The target is the immunity protein Imm1 from Pseudonocardiaceae: MSITSGWAVTHPDGTYEGKNTTLRTPQDVAAFVAKVAAADPYADSIRVIHNDRPLADAEQGFTDHDVFAAVVDGFGYLSHQDQDNAKAFPVGDPDSAGCEFDDEDFPAGSGLPLDQFTTALVEFLHTTERPTNVRWTSG

The starting design is a 63-residue minibinder: GEILSFRINLPLETLRRPSRREIKREFWRAWFAALREGNVDPESIDAFAAELQALIDRARAAQ

Structure prediction before any mutation:
Amino acid sequence: MSITSGWAVTHPDGTYEGKNTTLRTPQDVAAFVAKVAAADPYADSIRVIHNDRPLADAEQGFTDHDVFAAVVDGFGYLSHQDQDNAKAFPVGDPDSAGCEFDDEDFPAGSGLPLDQFTTALVEFLHTTERPTNVRWTSG
Amino acid sequence: GEILSFRINLPLETLRRPSRREIKREFWRAWFAALREGNVDPESIDAFAAELQALIDRARAAQ
């Protein structure tokens, strides 16, 4: 079981530096969350792919799910969509301000404390399915 | 896991077609497909970045 996260830094000069890592253990997830929580102020949103889910289109490489993430101001944000679940966000800490990116906007109130955010990603890693340790809403 | 990295020149100006959002979305789709196939040696990474840069340059020239 593994998930791959892709994230980027857009530098002030317009250079786009894309990075990725494949996470196989809860320890890998925890280390990743710590890394992105300390990230460069120019960091973009994170894309997460579960490598053990089937492709919706094998020839074009389309996944059958969309998962986006961000870590901003000590909160972890998620969005999740697959064939069984419309796009949704966690019901998180009411003090979380939300954040906006080119690819995804995360509503105010949807941010998770980082320990809960980490646990949600570990559940996704182990089950391939939308985490059940949080409540979900359409936003 | 090992962090792989690549760089492209995506200047701060806004592209209209394809937009920066559309370019990033297509890039990440193609990149994740390459990772699933194991095409991650340095030459493959450089070729991928060059191809993406050419797409960006064509889009800018068409505006």

The site is an exposed strand edge and the sheet face beside it. The binder's strand pairs with the backbone of target Tyr16, Gly18 and Asn20. Its first helix lays Phe27, Trp28 and Phe32 on the sheet, while its Lys24 forms salt bridges with target Asp44 and Asp102.

Every structure and binding effect here is computed, not measured. Each round mutates the reference, the best binder so far.

Does changing leucine 10 to alanine, arginine 20 to tyrosine and phenylalanine 27 to leucine weaken binding? Yes, predicted binding is weaker, with no reliable pose. Binder Leu10 and Phe27 both rest against target Tyr16 in the reference. Smaller side chains may cover that ring less well, though no mutation is tested alone.

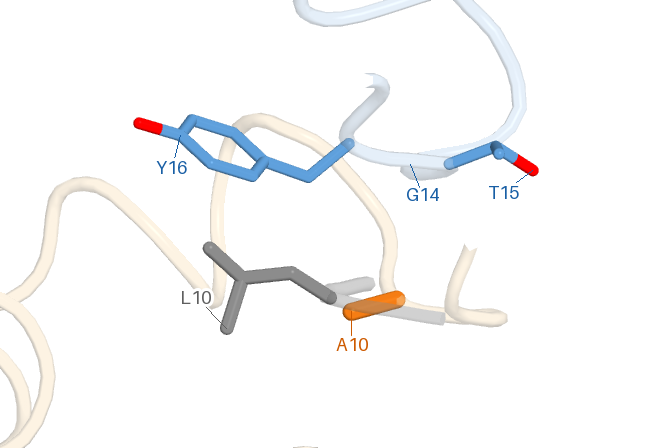
Leucine 10 to alanine, overlaid on the reference pose, with the old side chain gray, the new one orange and target Gly14, Thr15 and Tyr16 blue. The close-ups each come from a single predicted structure, whose polar contacts are dashed; the text counts only contacts that most of the models share.

Glycine 1 to asparagine, leucine 4 to valine and phenylalanine 32 to leucine: gain, loss or wash? A large predicted loss, leaving the binder's placement uncertain. Binder Phe32 normally spreads across target Thr4, Ser5, Gly6, Arg47 and Ile49. Leucine may be too small for that patch, but the other mutations could contribute.

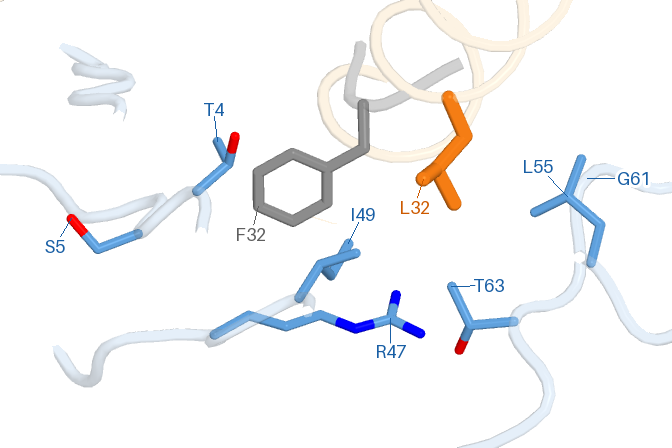
Phenylalanine 32 to leucine, near target Thr4, Ser5, Arg47 and Ile49.

Is arginine 36 to glutamate enhancing, neutral or detrimental? Strongly detrimental to predicted affinity, and no dependable pose emerges. Binder Arg36 lies against target Leu55. Glutamate is shorter and oppositely charged, which may suit this acidic target poorly.

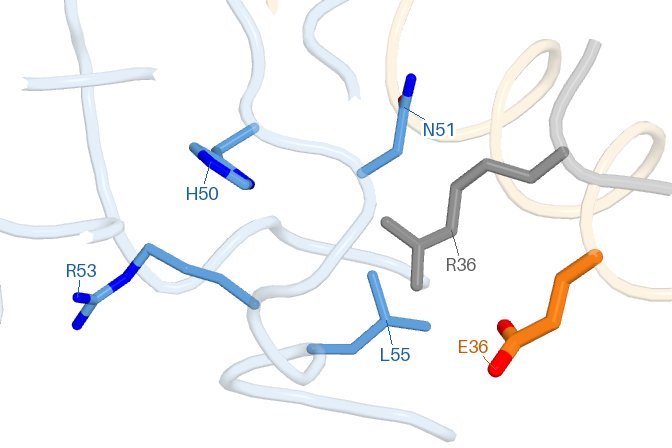
Arginine 36 to glutamate, near target Asn51, Arg53 and Leu55.

Would leucine 4 to glutamate make a poorer binder? No, it is predicted to bind more strongly, and it becomes the reference. Position 4 keeps its backbone pairing with target Asn20, though another hydrogen bond to that residue goes. Elsewhere, binder Glu2 gains a backbone hydrogen bond to target Thr21, and binder Arg17 reaches target Phe101 and Asp102. The benefit may therefore be indirect.

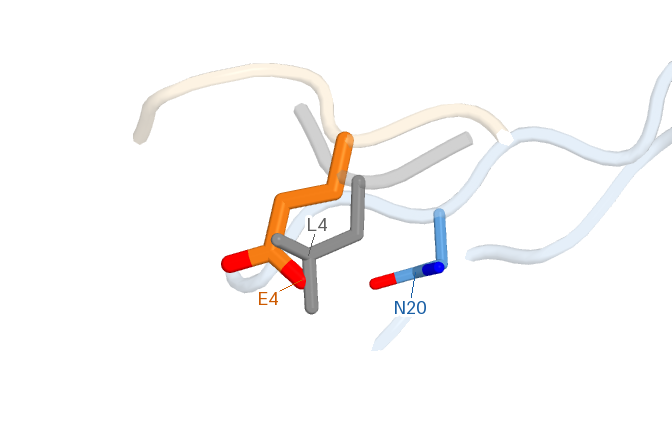
Leucine 4 to glutamate, beside target Asn20.

Is arginine 29 to asparagine a gain, a loss or a wash? A loss in modelled binding. Asparagine still touches target Phe62, but trades a hydrogen bond to the target's Gln60 backbone for one to its Arg47. Binder Trp28 loses packing, and binder Arg25 leaves target Phe68 and sits near the like-charged Arg47. Those shifts plausibly outweigh the new bond.

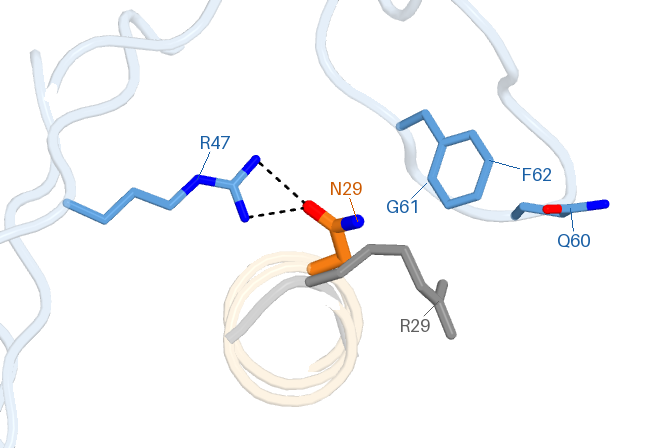
Arginine 29 to asparagine, with target Arg47, Gln60, Gly61 and Phe62.

How should we classify phenylalanine 6 to valine, alanine 30 to arginine and alanine 33 to leucine? As very detrimental in the prediction, with no trustworthy pose. In the reference, binder Phe6 pairs with and covers target Gly18, binder Ala30 has no steady contact, and binder Ala33 grazes target Gly61. These contacts don't single out a cause.

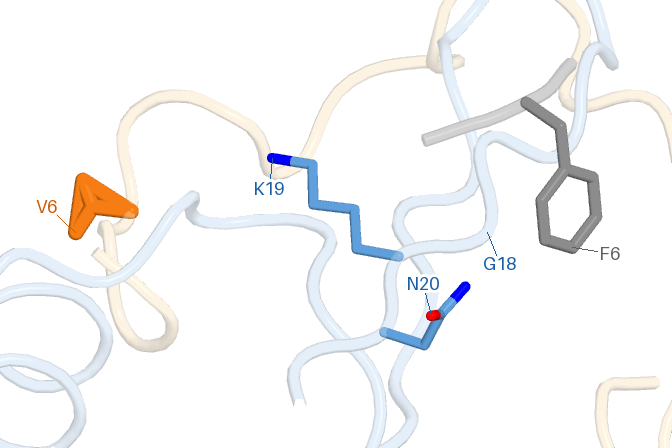
Phenylalanine 6 to valine, overlaid on the reference pose by target Gly18, Lys19 and Asn20.

Does binding suffer with isoleucine 8 to leucine, arginine 25 to methionine and alanine 33 to leucine? Yes, predicted binding falls sharply, and the pose is unresolved. Binder Ile8 pairs with target Tyr16, and binder Arg25 leans on target Phe68. Losing a strand-favoring branched residue or a positive charge could matter, as could added bulk at position 33.

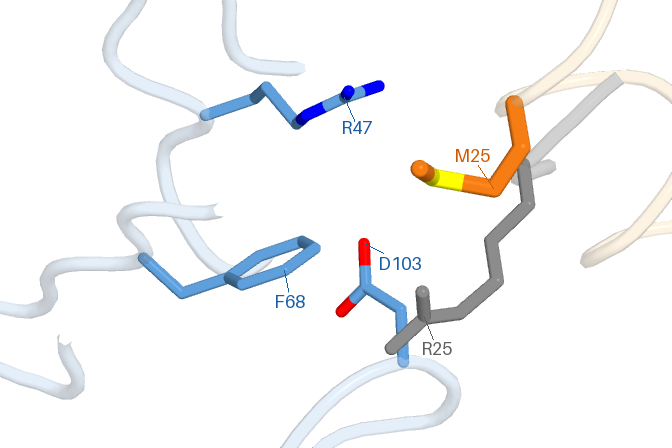
Arginine 25 to methionine, near target Arg47, Phe68 and Asp103.

Glutamate 4 to arginine, phenylalanine 6 to methionine and phenylalanine 27 to methionine: up, down or level? Far down in computed affinity, without a credible pose. The set reverses the charge beside target Asn20 and puts flexible chains where rings met target Gly18 and Tyr16. Their effects can't be separated.

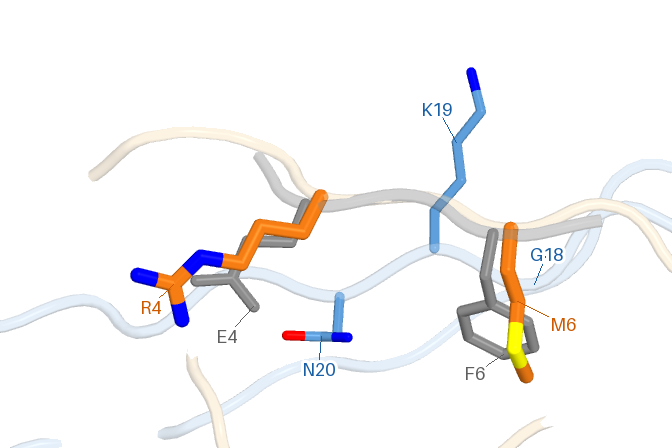
Phenylalanine 6 to methionine and glutamate 4 to arginine, along target Gly18, Lys19 and Asn20.

Does alanine 59 to leucine help, hurt or change nothing? It hurts predicted binding badly. This position is in the binder's second helix, with no steady target contact before or after. Binder Arg7 swaps its salt bridge with target Glu17 for a hydrogen bond to target Thr15, but such changes hardly explain so large a drop.

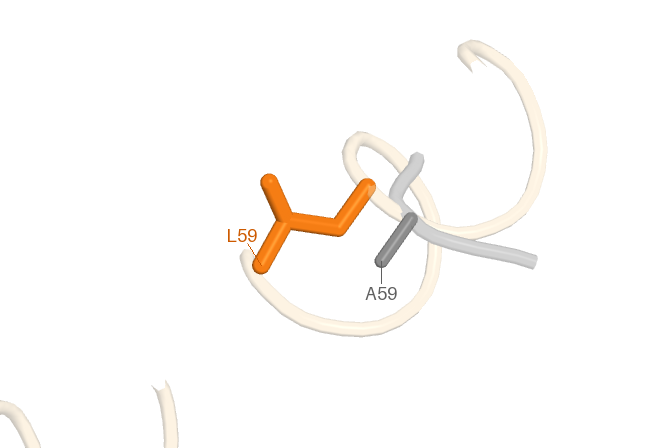
Alanine 59 to leucine, with the old binder overlaid on the new pose and no target residue close enough to draw.

Is the binder weaker with leucine 10 to tyrosine, tryptophan 28 to histidine and leucine 35 to threonine? Yes, much weaker by prediction, and it can't be placed reliably. Binder Trp28 sits against target Gly6, Trp7, Gly18 and Arg47 and hydrogen bonds to target Tyr16. Glycines leave room for a big ring, which histidine may not fill, though the other mutations also alter interface residues.

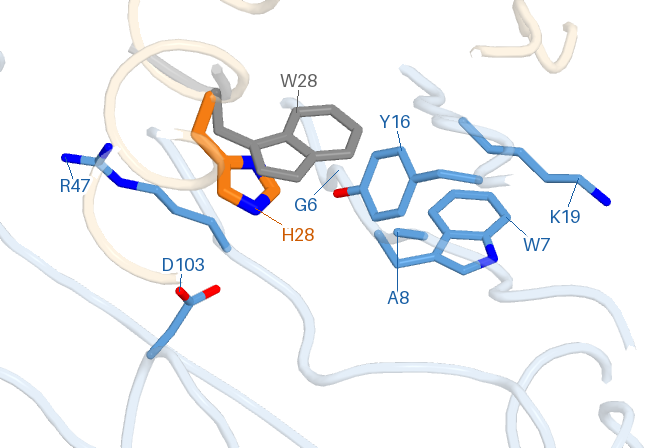
Tryptophan 28 to histidine, among target Gly6, Trp7, Tyr16 and Arg47.

A quick check on glutamate 13 to arginine: gain, loss or wash? A heavy predicted loss, with no settled pose. This binder loop residue has no steady target contact in the reference, so contacts offer no explanation.

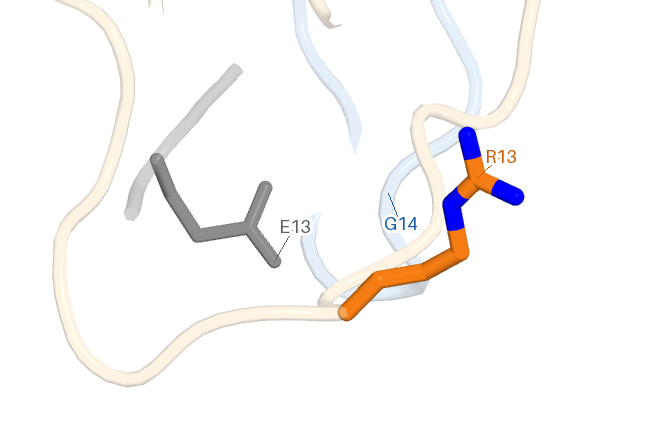
Glutamate 13 to arginine, overlaid on the reference pose near target Gly14.

What is the effect of glutamate 2 to tyrosine, serine 5 to tyrosine and tryptophan 28 to phenylalanine? Strongly detrimental to modelled binding, with the pose in doubt. Phenylalanine is smaller than tryptophan and can't donate a hydrogen bond to target Tyr16. The new tyrosines also add bulk in and near the binder's pairing strand, so blame may be shared.

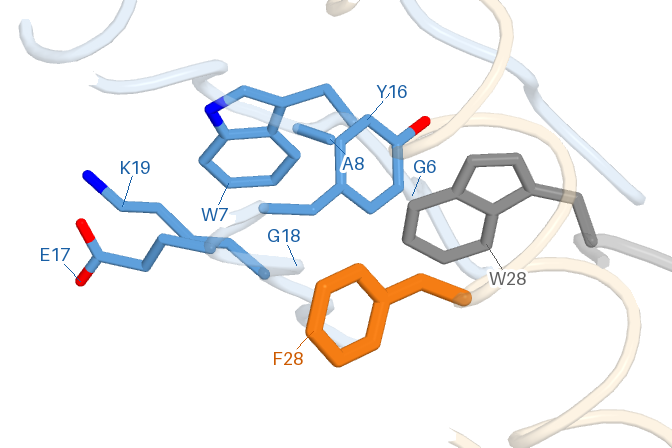
Tryptophan 28 to phenylalanine, overlaid on the reference pose among target Gly6, Trp7, Tyr16 and Gly18.

Should we expect poorer binding from arginine 36 to leucine? Yes, the prediction is far poorer. Leucine still touches target Leu55, but binder Arg17, Arg25 and Trp28 lose packing against target Asp102, Phe68 and Arg47, respectively. Since glutamate also fares badly here, arginine's length or charge probably matters beyond simple hydrophobic contact.

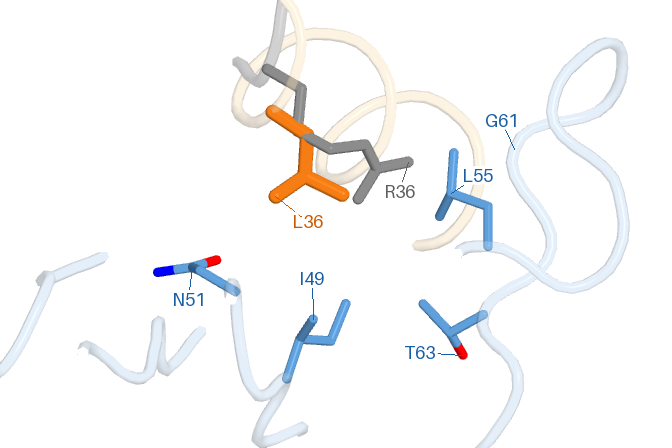
Arginine 36 to leucine, near target Ile49, Leu55 and Gly61.

Glycine 1 to arginine, tryptophan 28 to tyrosine and leucine 35 to glutamine: better, worse or the same? Far worse in predicted binding, with no convincing pose. In the reference, the binder's Gly1 backbone bonds to target Thr21 and Asp28, and binder Leu35 touches target Asn20. Both change along with the central ring, so the cause stays open.

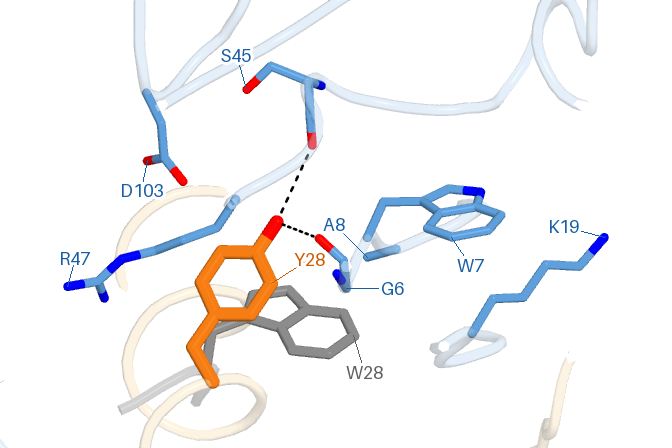
Tryptophan 28 to tyrosine, among target Gly6, Trp7, Lys19 and Arg47.

Are glutamate 4 to asparagine, isoleucine 8 to valine and arginine 29 to lysine enhancing, neutral or detrimental together? Highly detrimental, as computed, and the pose is uncertain. The first two alter the binder's strand opposite target Asn20 and Tyr16. Lysine keeps the charge at position 29 but may miss arginine's bond to target Gln60.

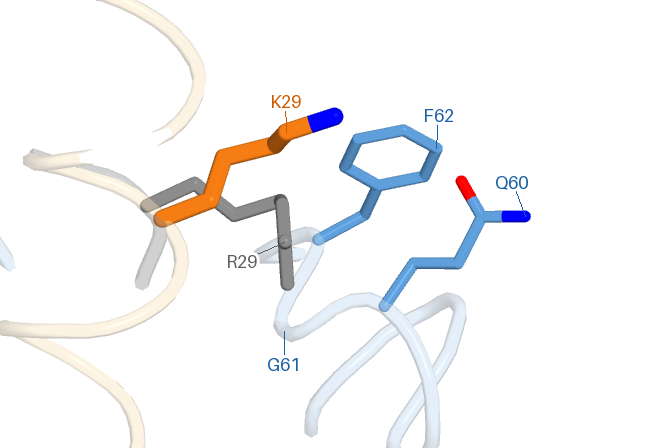
Arginine 29 to lysine, beside target Gln60, Gly61 and Phe62.

Does tryptophan 28 to tyrosine weaken binding on its own? Yes, predicted binding drops. Tyrosine keeps contact with target Trp7 and Arg47, and hydrogen bonds to the target's Ala8 backbone instead of its Tyr16. It gives up target Gly6 and Gly18, which binder Trp31 now touches, perhaps partly compensating for the smaller ring.

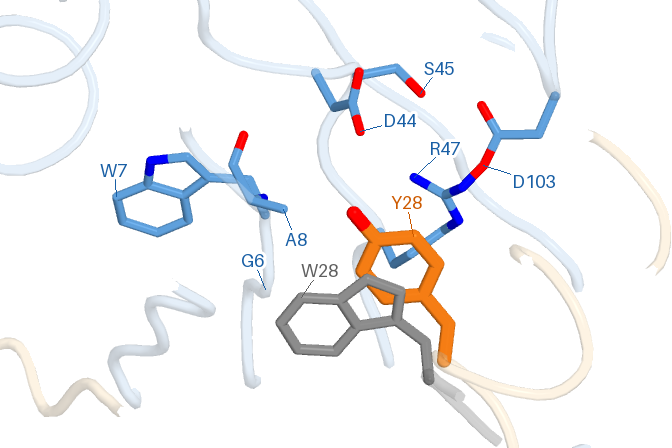
Tryptophan 28 to tyrosine, with target Gly6, Trp7, Ala8 and Arg47.

And tryptophan 28 to aspartate: gain, loss or wash? A large loss in expected affinity, with no reliable pose. A short, charged side chain probably leaves the space over target Gly6 and Gly18 unfilled, and is costly to bury.

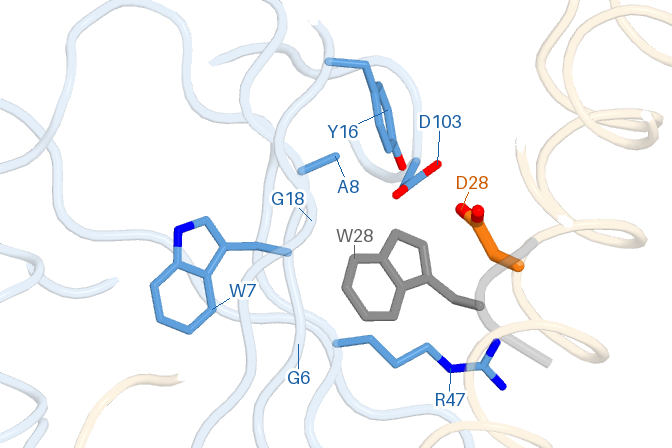
Tryptophan 28 to aspartate, among target Gly6, Trp7, Tyr16, Gly18 and Arg47.

How do phenylalanine 6 to valine, asparagine 9 to proline and alanine 30 to arginine affect affinity? They greatly enhance it in the prediction, and all three are kept. Binder Val6 retains backbone pairing with target Gly18, binder Pro9 only brushes target Gly14 and Thr15, and binder Arg30 has no steady contact. Binder Glu4 gains a hydrogen bond to target Asn20, while binder Arg7 moves its salt bridge from target Glu17 to Asp13 and bonds to target Thr15.

The same valine and arginine fare badly in round six, which includes alanine 33 to leucine and lacks the proline. Proline may stiffen the strand's end usefully, or Leu33 may be harmful, but neither is tested alone.

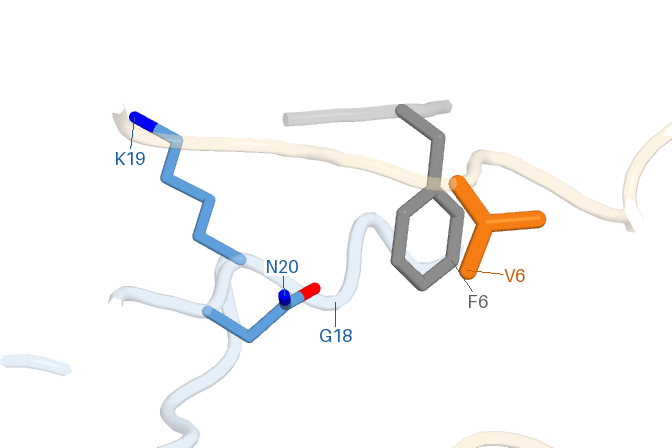
Phenylalanine 6 to valine, beside target Gly18, Lys19 and Asn20.

The best design carries Glu4, Val6, Pro9 and Arg30, and is predicted to bind far better than the start, with a confidently modelled interface: GEIESVRIPLPLETLRRPSRREIKREFWRRWFAALREGNVDPESIDAFAAELQALIDRARAAQ

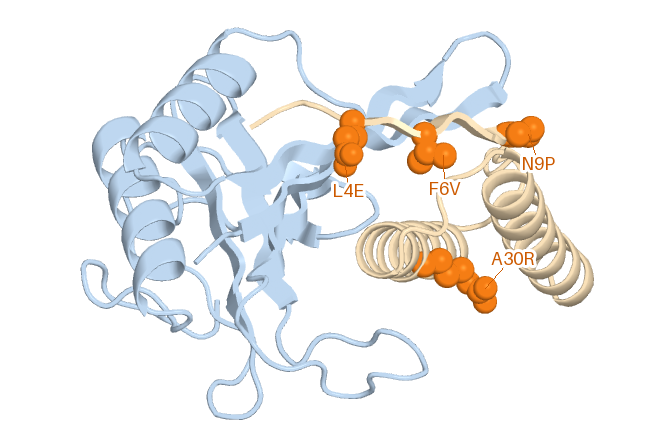
The final complex, with the target pale blue, the binder pale orange and the side chains that differ from the start as orange spheres.

So what does Imm1 want? The predictions favor a binder whose backbone at positions 4, 6, 8 and 10 pairs with target Asn20, Gly18, Tyr16 and Gly14. Glutamate is preferred over leucine at position 4, while Val6, Pro9 and Arg30 are supported only as a set.

On the binder's helix, the clearest preferences are tryptophan at 28, a broad ring over the target's glycines, and arginine at 29 and 36, reaching the target loop from Leu55 to Phe62. The best model also has binder Phe27 and Phe32 covering the sheet, and binder Arg17, Arg20, Arg21, Lys24 and Arg25 facing the target's acidic Asp44, Asp102, Asp103 and Asp105.

The predictions disfavor shrinking binder Trp28, especially to an acid, and replacing binder Arg29 or Arg36 with shorter side chains that lack their charge. They also warn against adding positive charge or bulk indiscriminately: arginine at 13 and leucine at 59 are both costly, even though the residues they replace make no steady contact with the target.